Side-chain swaps in a nanobody designed against the response regulator NreC

The target is the two-component system response regulator NreC from Mucilaginibacter, and the sequence used may represent a single domain of it. The site is a largely helical surface of hydrophobic and charged residues, together with the loop at the end of the chain.

Target sequence: MYTEKVRTFTKREMEVLDLIGEGFSSKQIAGKLFISINTVETHRRHMLEKMEVKNSMQLIRRATHALLLTESGF

Starting nanobody (VHH) sequence: QVQLVESGGGVVQPGRSLRLSCAASGFTFKYKVMGWYRQAPGKQRELVAYIDPGDDFPRYADSVKGRFTISRDNSKNTMYLQMNSLKPEDTAVYYCARRKSITRRSFYWGQGTQVTVSS

Predicted starting complex, target first:
């Protein structure tokens, strides 16, 4: 179940996910978080693997849906 | 800057329909969870409907299922709420909402549009 998988996202993965959702590139995210582009891509790849999706739009959709299911009042 | 402008509210008799629109600007519309909330006098603001990015999975409060339909037109940066079979208990100020981020439950709000259903 993807609600359990999204709970395994680290704090850093959550930060990267929010920035992907704002439409920032990996280079922009790296600059904003003061980490390397390679580190951003590693976080992205791990989230793609956890959510079993192929790209960032699919990641946004599935992770958002899973997170909404964990929240009270949605 | 983020702007959400609701329109389409009004006074109607029970059983009639209204269509609300939310014009959005200042962000990448297609990537955001968008929704409609409502607040009746003396009550807390409550969810009516929301729609995920890409509009694949609309969700509704139980009280409006089968009567209300949420949709979005990414080419016009506009979200809609079609409200059919309106009841007096649907009377409220309806707010367009945009979730601020994927991981945090917080929202930008529009100014609201009044819907009044009375005979």
């Amino acid at each position: 179940m993807y609600t359990e998988k999204v709970r395994t996202f680290t704090k850093r993965e959550m930060e990267v996910l929010d920035l992907i959702g704002e439409g920032f590139s990996s280079k922009q995210i790296a600059g904003k978080l003061f980490i390397s582009i390679n580190t951003v891509e590693t976080h992205r790849r791990h989230m793609l693997e956890k959510m079993e999706v192929k790209n960032s739009m699919q990641l946004i959709r599935r992770a958002t849906h899973a997170l909404l299911l964990t929240e009270s009042g949605f | 800057q983020v702007q959400l402008v609701e329109s389409g509210g009004g006074v109607v008799q029970p059983g009639r329909s209204l269509r609300l629109s939310c014009a959005a600007s200042g962000f990448t519309f297609k990537y955001k969870v968008m929704g409609w909330y409502r607040q009746a006098p003396g009550k807390q603001r409550e969810l009516v409907a929301y729609i995920d990015p890409g509009d694949d999975f609309p969700r509704y409060a139980d009280s409006v299922k089968g009567r209300f339909t949420i949709s979005r037109d990414n080419s016009k940066n506009t979200m809609y709420l079609q409200m059919n079979s309106l009841k007096p208990e649907d009377t409220a100020v309806y707010y367009c909402a945009r979730r601020k981020s994927i991981t945090r439950r917080s929202f930008y709000w529009g100014q609201g549009t009044q819907v009044t259903v009375s005979s």

All structures and binding outcomes described here come from computation rather than measurement. Residues are numbered sequentially along each chain, without an antibody numbering scheme. Each candidate is made from, and compared with, the best design so far, called the reference.

The first candidate carries T28I/F57Y, in CDR1 and CDR2 of the binder, where neither original residue keeps a steady contact with the target. Predicted affinity rises, and the candidate becomes the reference. Y57 packs against target H65, while I28 grazes target E22 and G23. Added contact at the edges of the site may explain the gain, though neither swap can be credited alone.

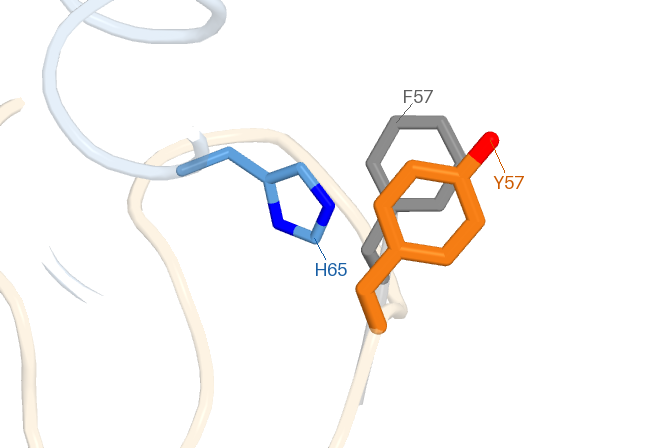
Binder swap F57Y beside target H65, with the old side chain in gray, the new one in orange and the target in blue. The close-ups each come from a single predicted structure, whose polar contacts are dashed; the description keeps to bonds found in a majority of the models.

K30S/K32Y replaces two CDR1 lysines: K30 lies against target M57, and K32 forms a salt bridge with target E22. The pair is computed to be unfavorable and is not kept. S30 has no steady contact, while Y32 rests on target G21 and hydrogen bonds to its backbone and to E22. Binder R98 takes up the salt bridge, but binder P53, R99 and I102 lose packing on the target's I60, T64 and L68, which may outweigh the new bonds.

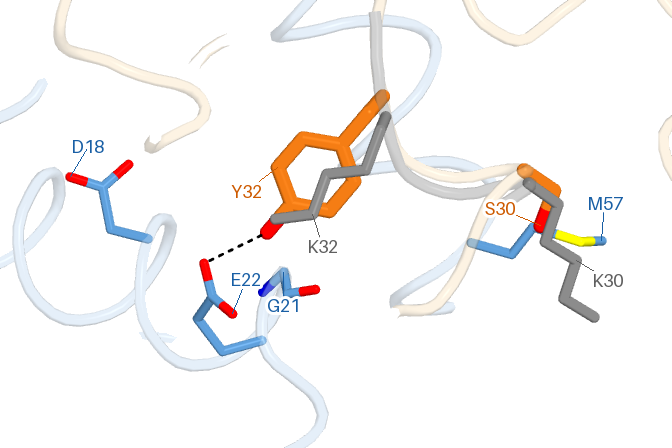
Swaps K32Y and K30S with target D18, G21, E22 and M57.

In CDR3, S101N/T103M alters a serine that brushes target D18 and a threonine that packs against target M14 and D18, hydrogen bonding to D18 through both backbone and side chain. Predicted affinity falls sharply, so the reference stands. N101 packs against D18, but M103 retains only the M14 contact. The loss of the hydrogen bonds to the carboxylate is a likely cause.

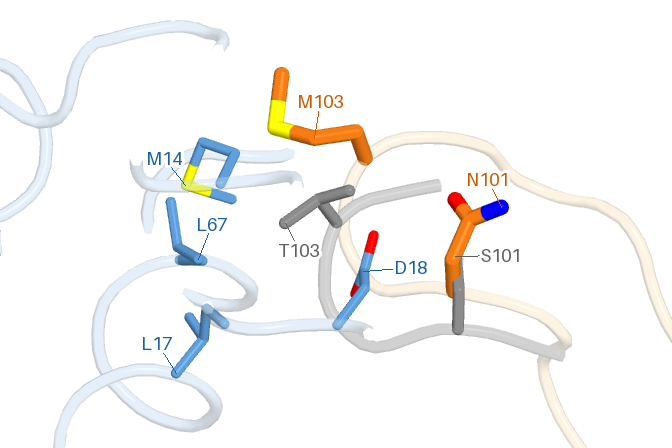
Swaps T103M and S101N with target M14, L17, D18 and L67.

G54K/T103V changes the same D18-bonded threonine along with a CDR2 glycine that lightly touches target R61. This candidate is computed to be strongly unfavorable. K54 reaches target H65, and V103 stays on target M14 but loses D18. Valine has nearly the shape of threonine without its hydroxyl, which suggests that the hydroxyl matters, although K54 may share the blame.

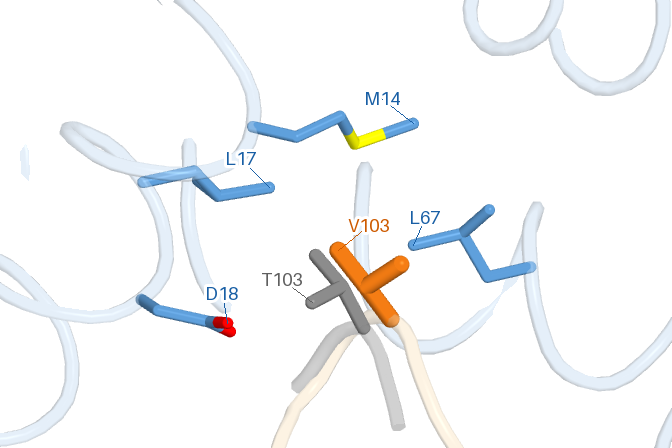
Swap T103V with target M14, L17, D18 and L67.

Y31L/T103D pairs another replacement of T103 with one at binder Y31, which lies across target G21, M57 and I60. A large fall in predicted affinity follows. L31 keeps the tyrosine's partners, whereas D103 gives up the hydrogen bonds and sets a negative charge beside target D18. Repulsion between the carboxylates plausibly adds to the cost.

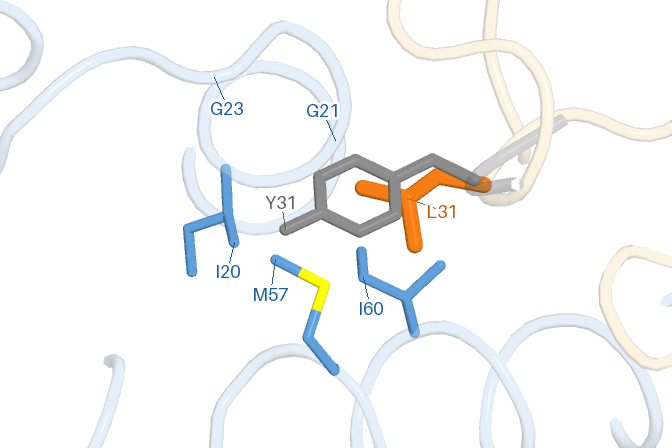
Swap Y31L among target I20, G21, G23, M57 and I60.

Y31H/D52K/S101G involves all three CDRs. In the reference, Y31 covers target G21, M57 and I60, D52 hydrogen bonds to target H65, and S101 skims target D18. The combination is computed to be highly unfavorable. H31 loses the G21 packing, K52 keeps the H65 bond and adds target L68, and G101 remains near D18. Binder P53 also leaves target I60, but these modest changes do not readily explain so large an effect.

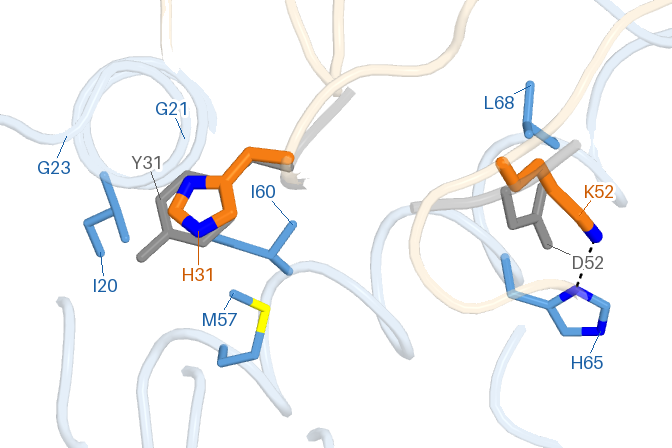
Swaps Y31H and D52K with target residues including G21, M57, I60, H65 and L68.

K30S/Y31N/K32Y rewrites the CDR1 stretch in which K30 touches target M57, Y31 covers G21, M57 and I60, and K32 pairs with E22. Predicted affinity rises, and all three swaps are carried forward. N31 hydrogen bonds to the backbone of target G21 and packs against I60, Y32 bonds to G21 and E22, and S30 just reaches target R61. Because K30S/K32Y alone is unfavorable against the same reference, Y31N makes the difference in this setting. Its short amide probably suits the exposed backbone at the end of the target helix better than a bulky ring does.

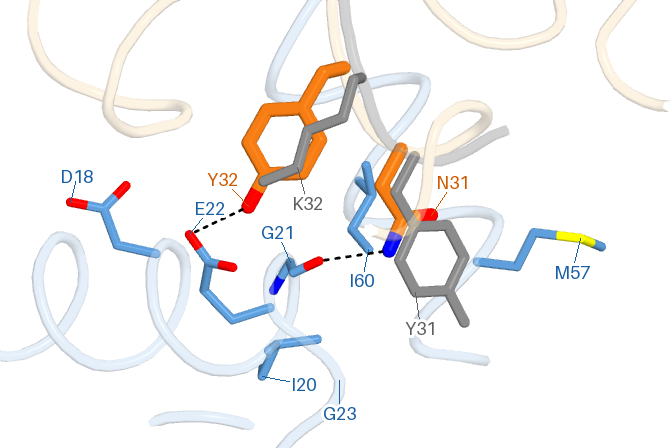
Swaps Y31N and K32Y with target residues including G21, E22, M57 and I60.

R99K/R105K exchanges two CDR3 arginines for lysines. R99 forms a salt bridge with target E71 and lies against F74, while R105 hydrogen bonds to the backbone of target E71 and G73. The exchange is computed to be unfavorable. K99 only grazes E71, and K105 rests against it without the backbone bonds. Charge is conserved, so the broad, multiply bonding guanidinium group appears useful at one or both positions.

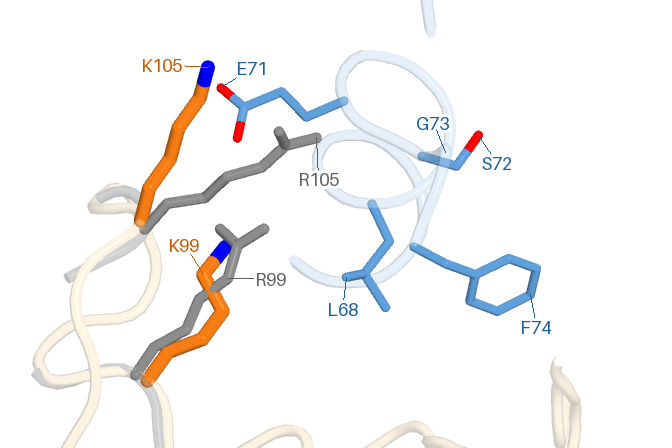
Swaps R99K and R105K with target L68, E71, S72, G73 and F74.

Y50I/R99I/T103W replaces the tyrosine that covers target L68, G73 and F74, the arginine paired with target E71, and the threonine bonded to target D18. Predicted affinity falls steeply. The binder cannot be placed reliably on the target, so its new contacts are unknown. Removing established interactions from both ends of the site may be more than the interface tolerates.

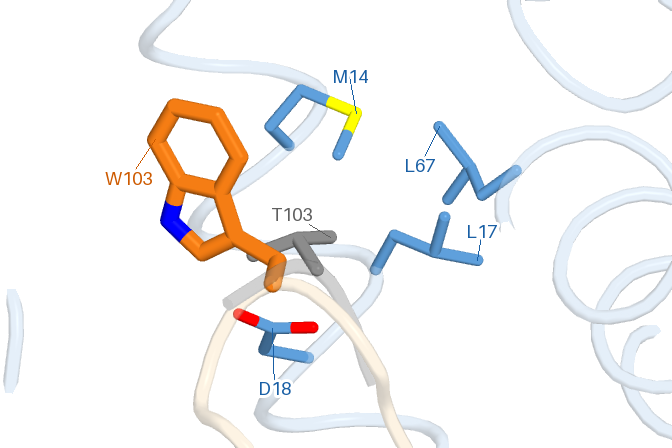
Swap T103W with target M14, L17, D18 and L67.

In S30D/V33K/D52Q, the outgoing S30 is in slight contact with target R61, V33 sits on target L68 and F74, and D52 bonds to target H65. The result is computed to be strongly unfavorable. D30 gains a salt bridge with R61, Q52 keeps the H65 bond, and K33 lies against target T64, L68 and F74. Despite the added contacts, burying a lysine charge on this mostly hydrophobic patch is probably costly.

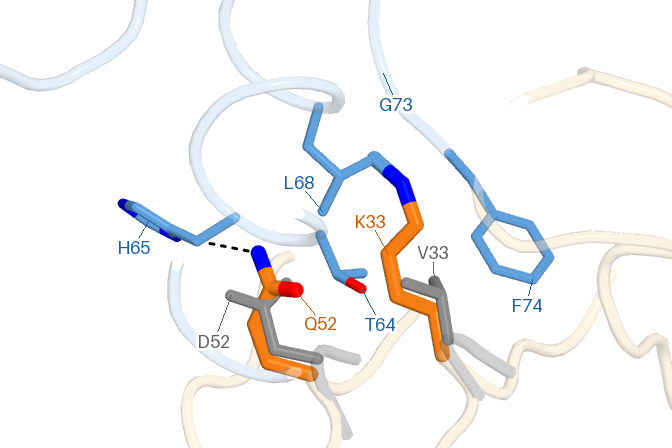
Swaps V33K and D52Q with target T64, H65, L68, G73 and F74.

S30E/G54Q lengthens two small binder residues, each at the fringe of target R61. Here predicted affinity falls. E30 finds no lasting partner, although Q54 packs against R61. The contacts offer no clear explanation for the decline.

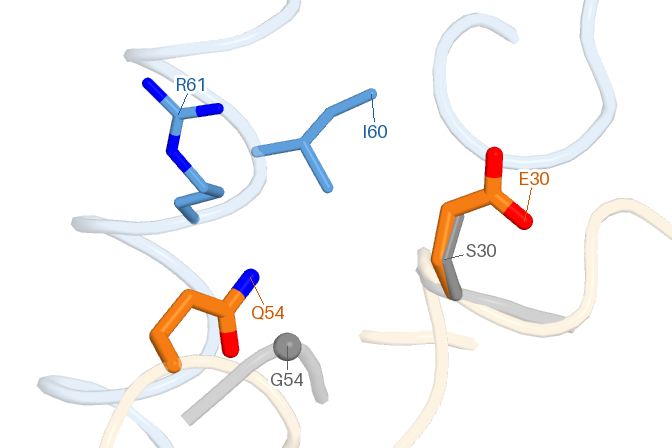
Swaps G54Q and S30E near target I60 and R61, with the old binder laid onto the new pose.

Y32Q/G35I/Y50V removes two tyrosines and enlarges a glycine. Y32 bonds to target G21 and E22, G35 is marginally in contact with target F74, and Y50 spans target L68, G73 and F74. Predicted affinity falls by a wide margin. The binder shifts on the target, leaving Q32 with a faint G21 contact, I35 with a faint L68 contact and V50 on L68 alone. Binder N31 also loses its hold on G21 and I60. The rings may help to fix the binder's orientation, or the added bulk at position 35 may displace it.

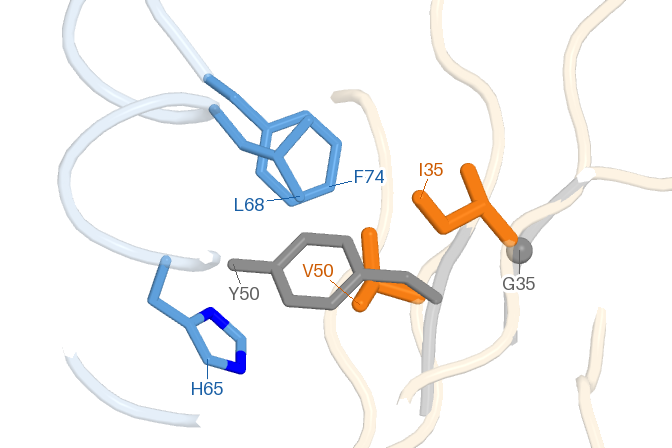
Swaps Y50V and G35I near target H65, L68 and F74, with the old binder laid onto the new pose.

D52K/G54D/Y57F is confined to CDR2, where D52 hydrogen bonds to target H65, Y57 packs against that histidine, and G54 brushes target R61. Predicted affinity is essentially unchanged, and the reference is retained. K52 lies along target H65 and L68, D54 forms a salt bridge with R61, and F57 has no steady contact. Gains and losses may cancel, or this edge of the interface may contribute little.

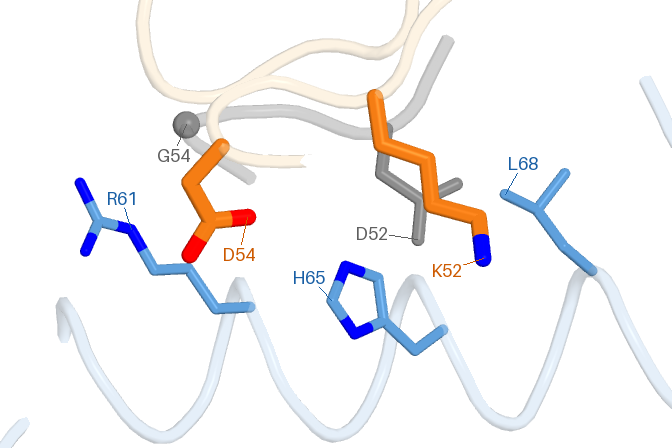
Swaps D52K and G54D with target R61, H65 and L68.

V33Y/P53E/R105H alters the valine on target L68 and F74, the proline on target T64, and the arginine bonded to the backbone of target E71 and G73. These swaps are computed to be very unfavorable, and no dependable model of the complex emerges. Crowding by the larger residue at position 33 would fit the earlier V33K candidate, but the three effects cannot be separated.

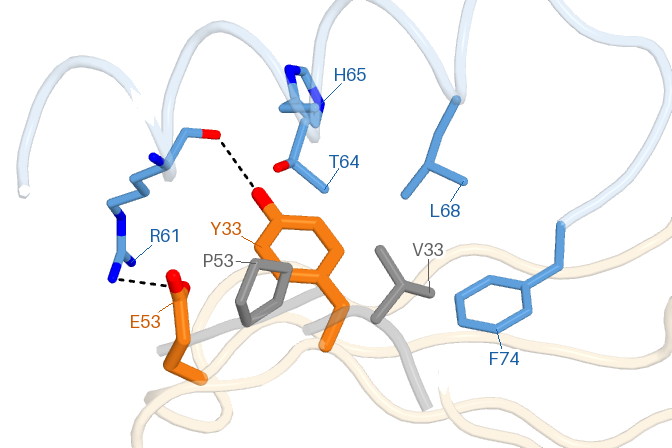
Swaps V33Y and P53E with target R61, T64, H65, L68 and F74.

N31Y/G35D restores the starting tyrosine in place of the asparagine that contacts target G21 and I60, and puts an aspartate at the glycine near target F74. There is a large fall in predicted affinity, and the binder's position is too uncertain to assign contacts. Losing the asparagine's bond to G21 and bringing a charge close to the phenyl ring could both contribute.

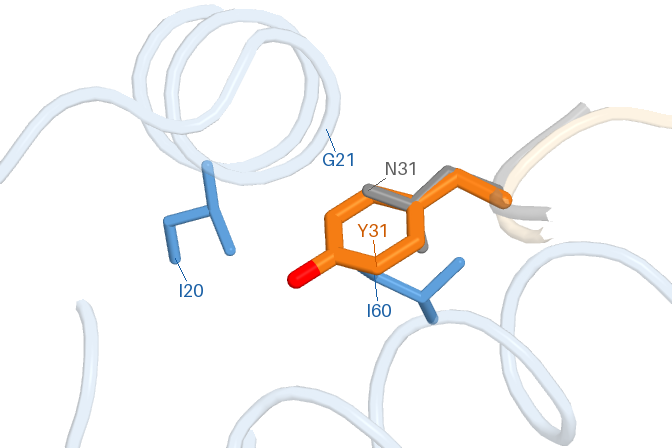
Swap N31Y near target I20, G21 and I60, with the variant laid onto the earlier design's pose.

Y57N/S101R replaces the tyrosine against target H65 and the serine that, in this reference, touches and hydrogen bonds to target D18. The pair is computed to be favorable and becomes the reference. N57 makes only slight contact with H65, R101 packs against D18, and binder T103 gains contact with target L17. A positive side chain plausibly suits this acidic part of the target, although no salt bridge is modelled for it and neither swap is tested alone.

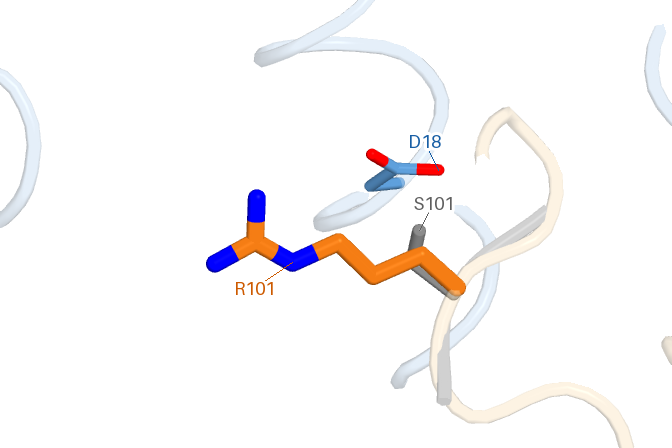
Swap S101R beside target D18.

D52S/D55G/N57Y removes two CDR2 aspartates and returns tyrosine to position 57. By now D52 only skims target H65 and L68, D55 has no steady contact, and N57 grazes H65. Predicted affinity falls, and the swaps are not kept. Y57 packs against target H65, L68 and L69, while S52 and G55 make no lasting contact. Elsewhere, binder N31 loses packing on target G21, and binder I102 and T103 lose target L17, so the CDR2 contact may come at the expense of the opposite side.

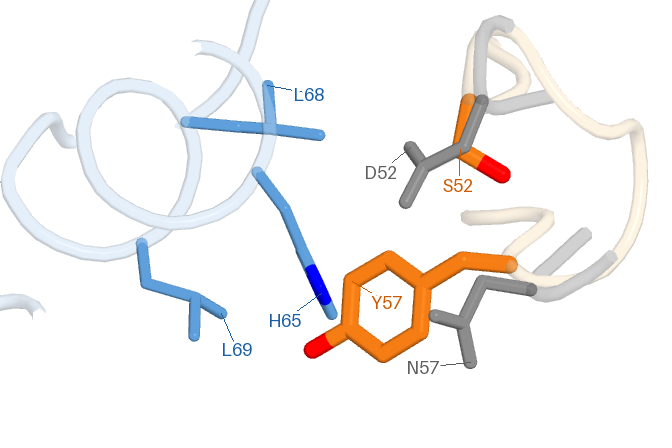
Swaps N57Y and D52S with target H65, L68 and L69.

The best design overall is the Y57N/S101R candidate, which differs from the start by T28I/K30S/Y31N/K32Y/F57N/S101R. Its predicted affinity is far higher than that of the starting nanobody, and its interface is modelled with confidence.

Final sequence: QVQLVESGGGVVQPGRSLRLSCAASGFIFSNYVMGWYRQAPGKQRELVAYIDPGDDNPRYADSVKGRFTISRDNSKNTMYLQMNSLKPEDTAVYYCARRKRITRRSFYWGQGTQVTVSS

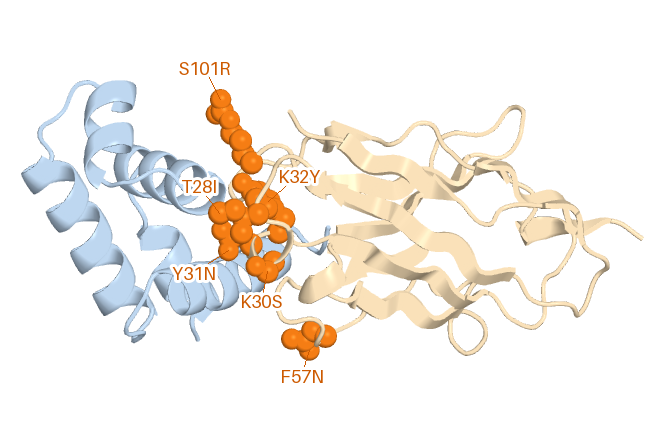
The whole final complex, with the target in pale blue, the binder in pale orange and the side chains that differ from the start as orange spheres.

The predictions favor a binder that meets three parts of this target with different chemistry, though most positions are judged from combined swaps. Around target M14, L17 and D18, they favor a hydrophobic I102 and a small, hydroxyl-bearing T103 in CDR3, with R101 accommodated alongside. Every candidate that replaces T103 is strongly unfavorable. At target G21 and E22, they favor hydrogen bonding from a short amide at binder position 31, the one swap whose benefit is isolated, in company with Y32 and a salt bridge from R98. Over target L68 and the segment from E71 to F74, they favor a compact hydrophobic V33, an aromatic Y50 and arginines at 99 and 105, with binder Y37, L47, A97 and F107 surrounding target F74.

The changes to avoid, on these predictions, are a negative charge beside target D18, bulk or charge at binder positions 33 and 35, and the joint loss of the tyrosines at 32 and 50 or the arginines at 99 and 105. Extra contact with target R61 or H65 brings no consistent gain in predicted affinity.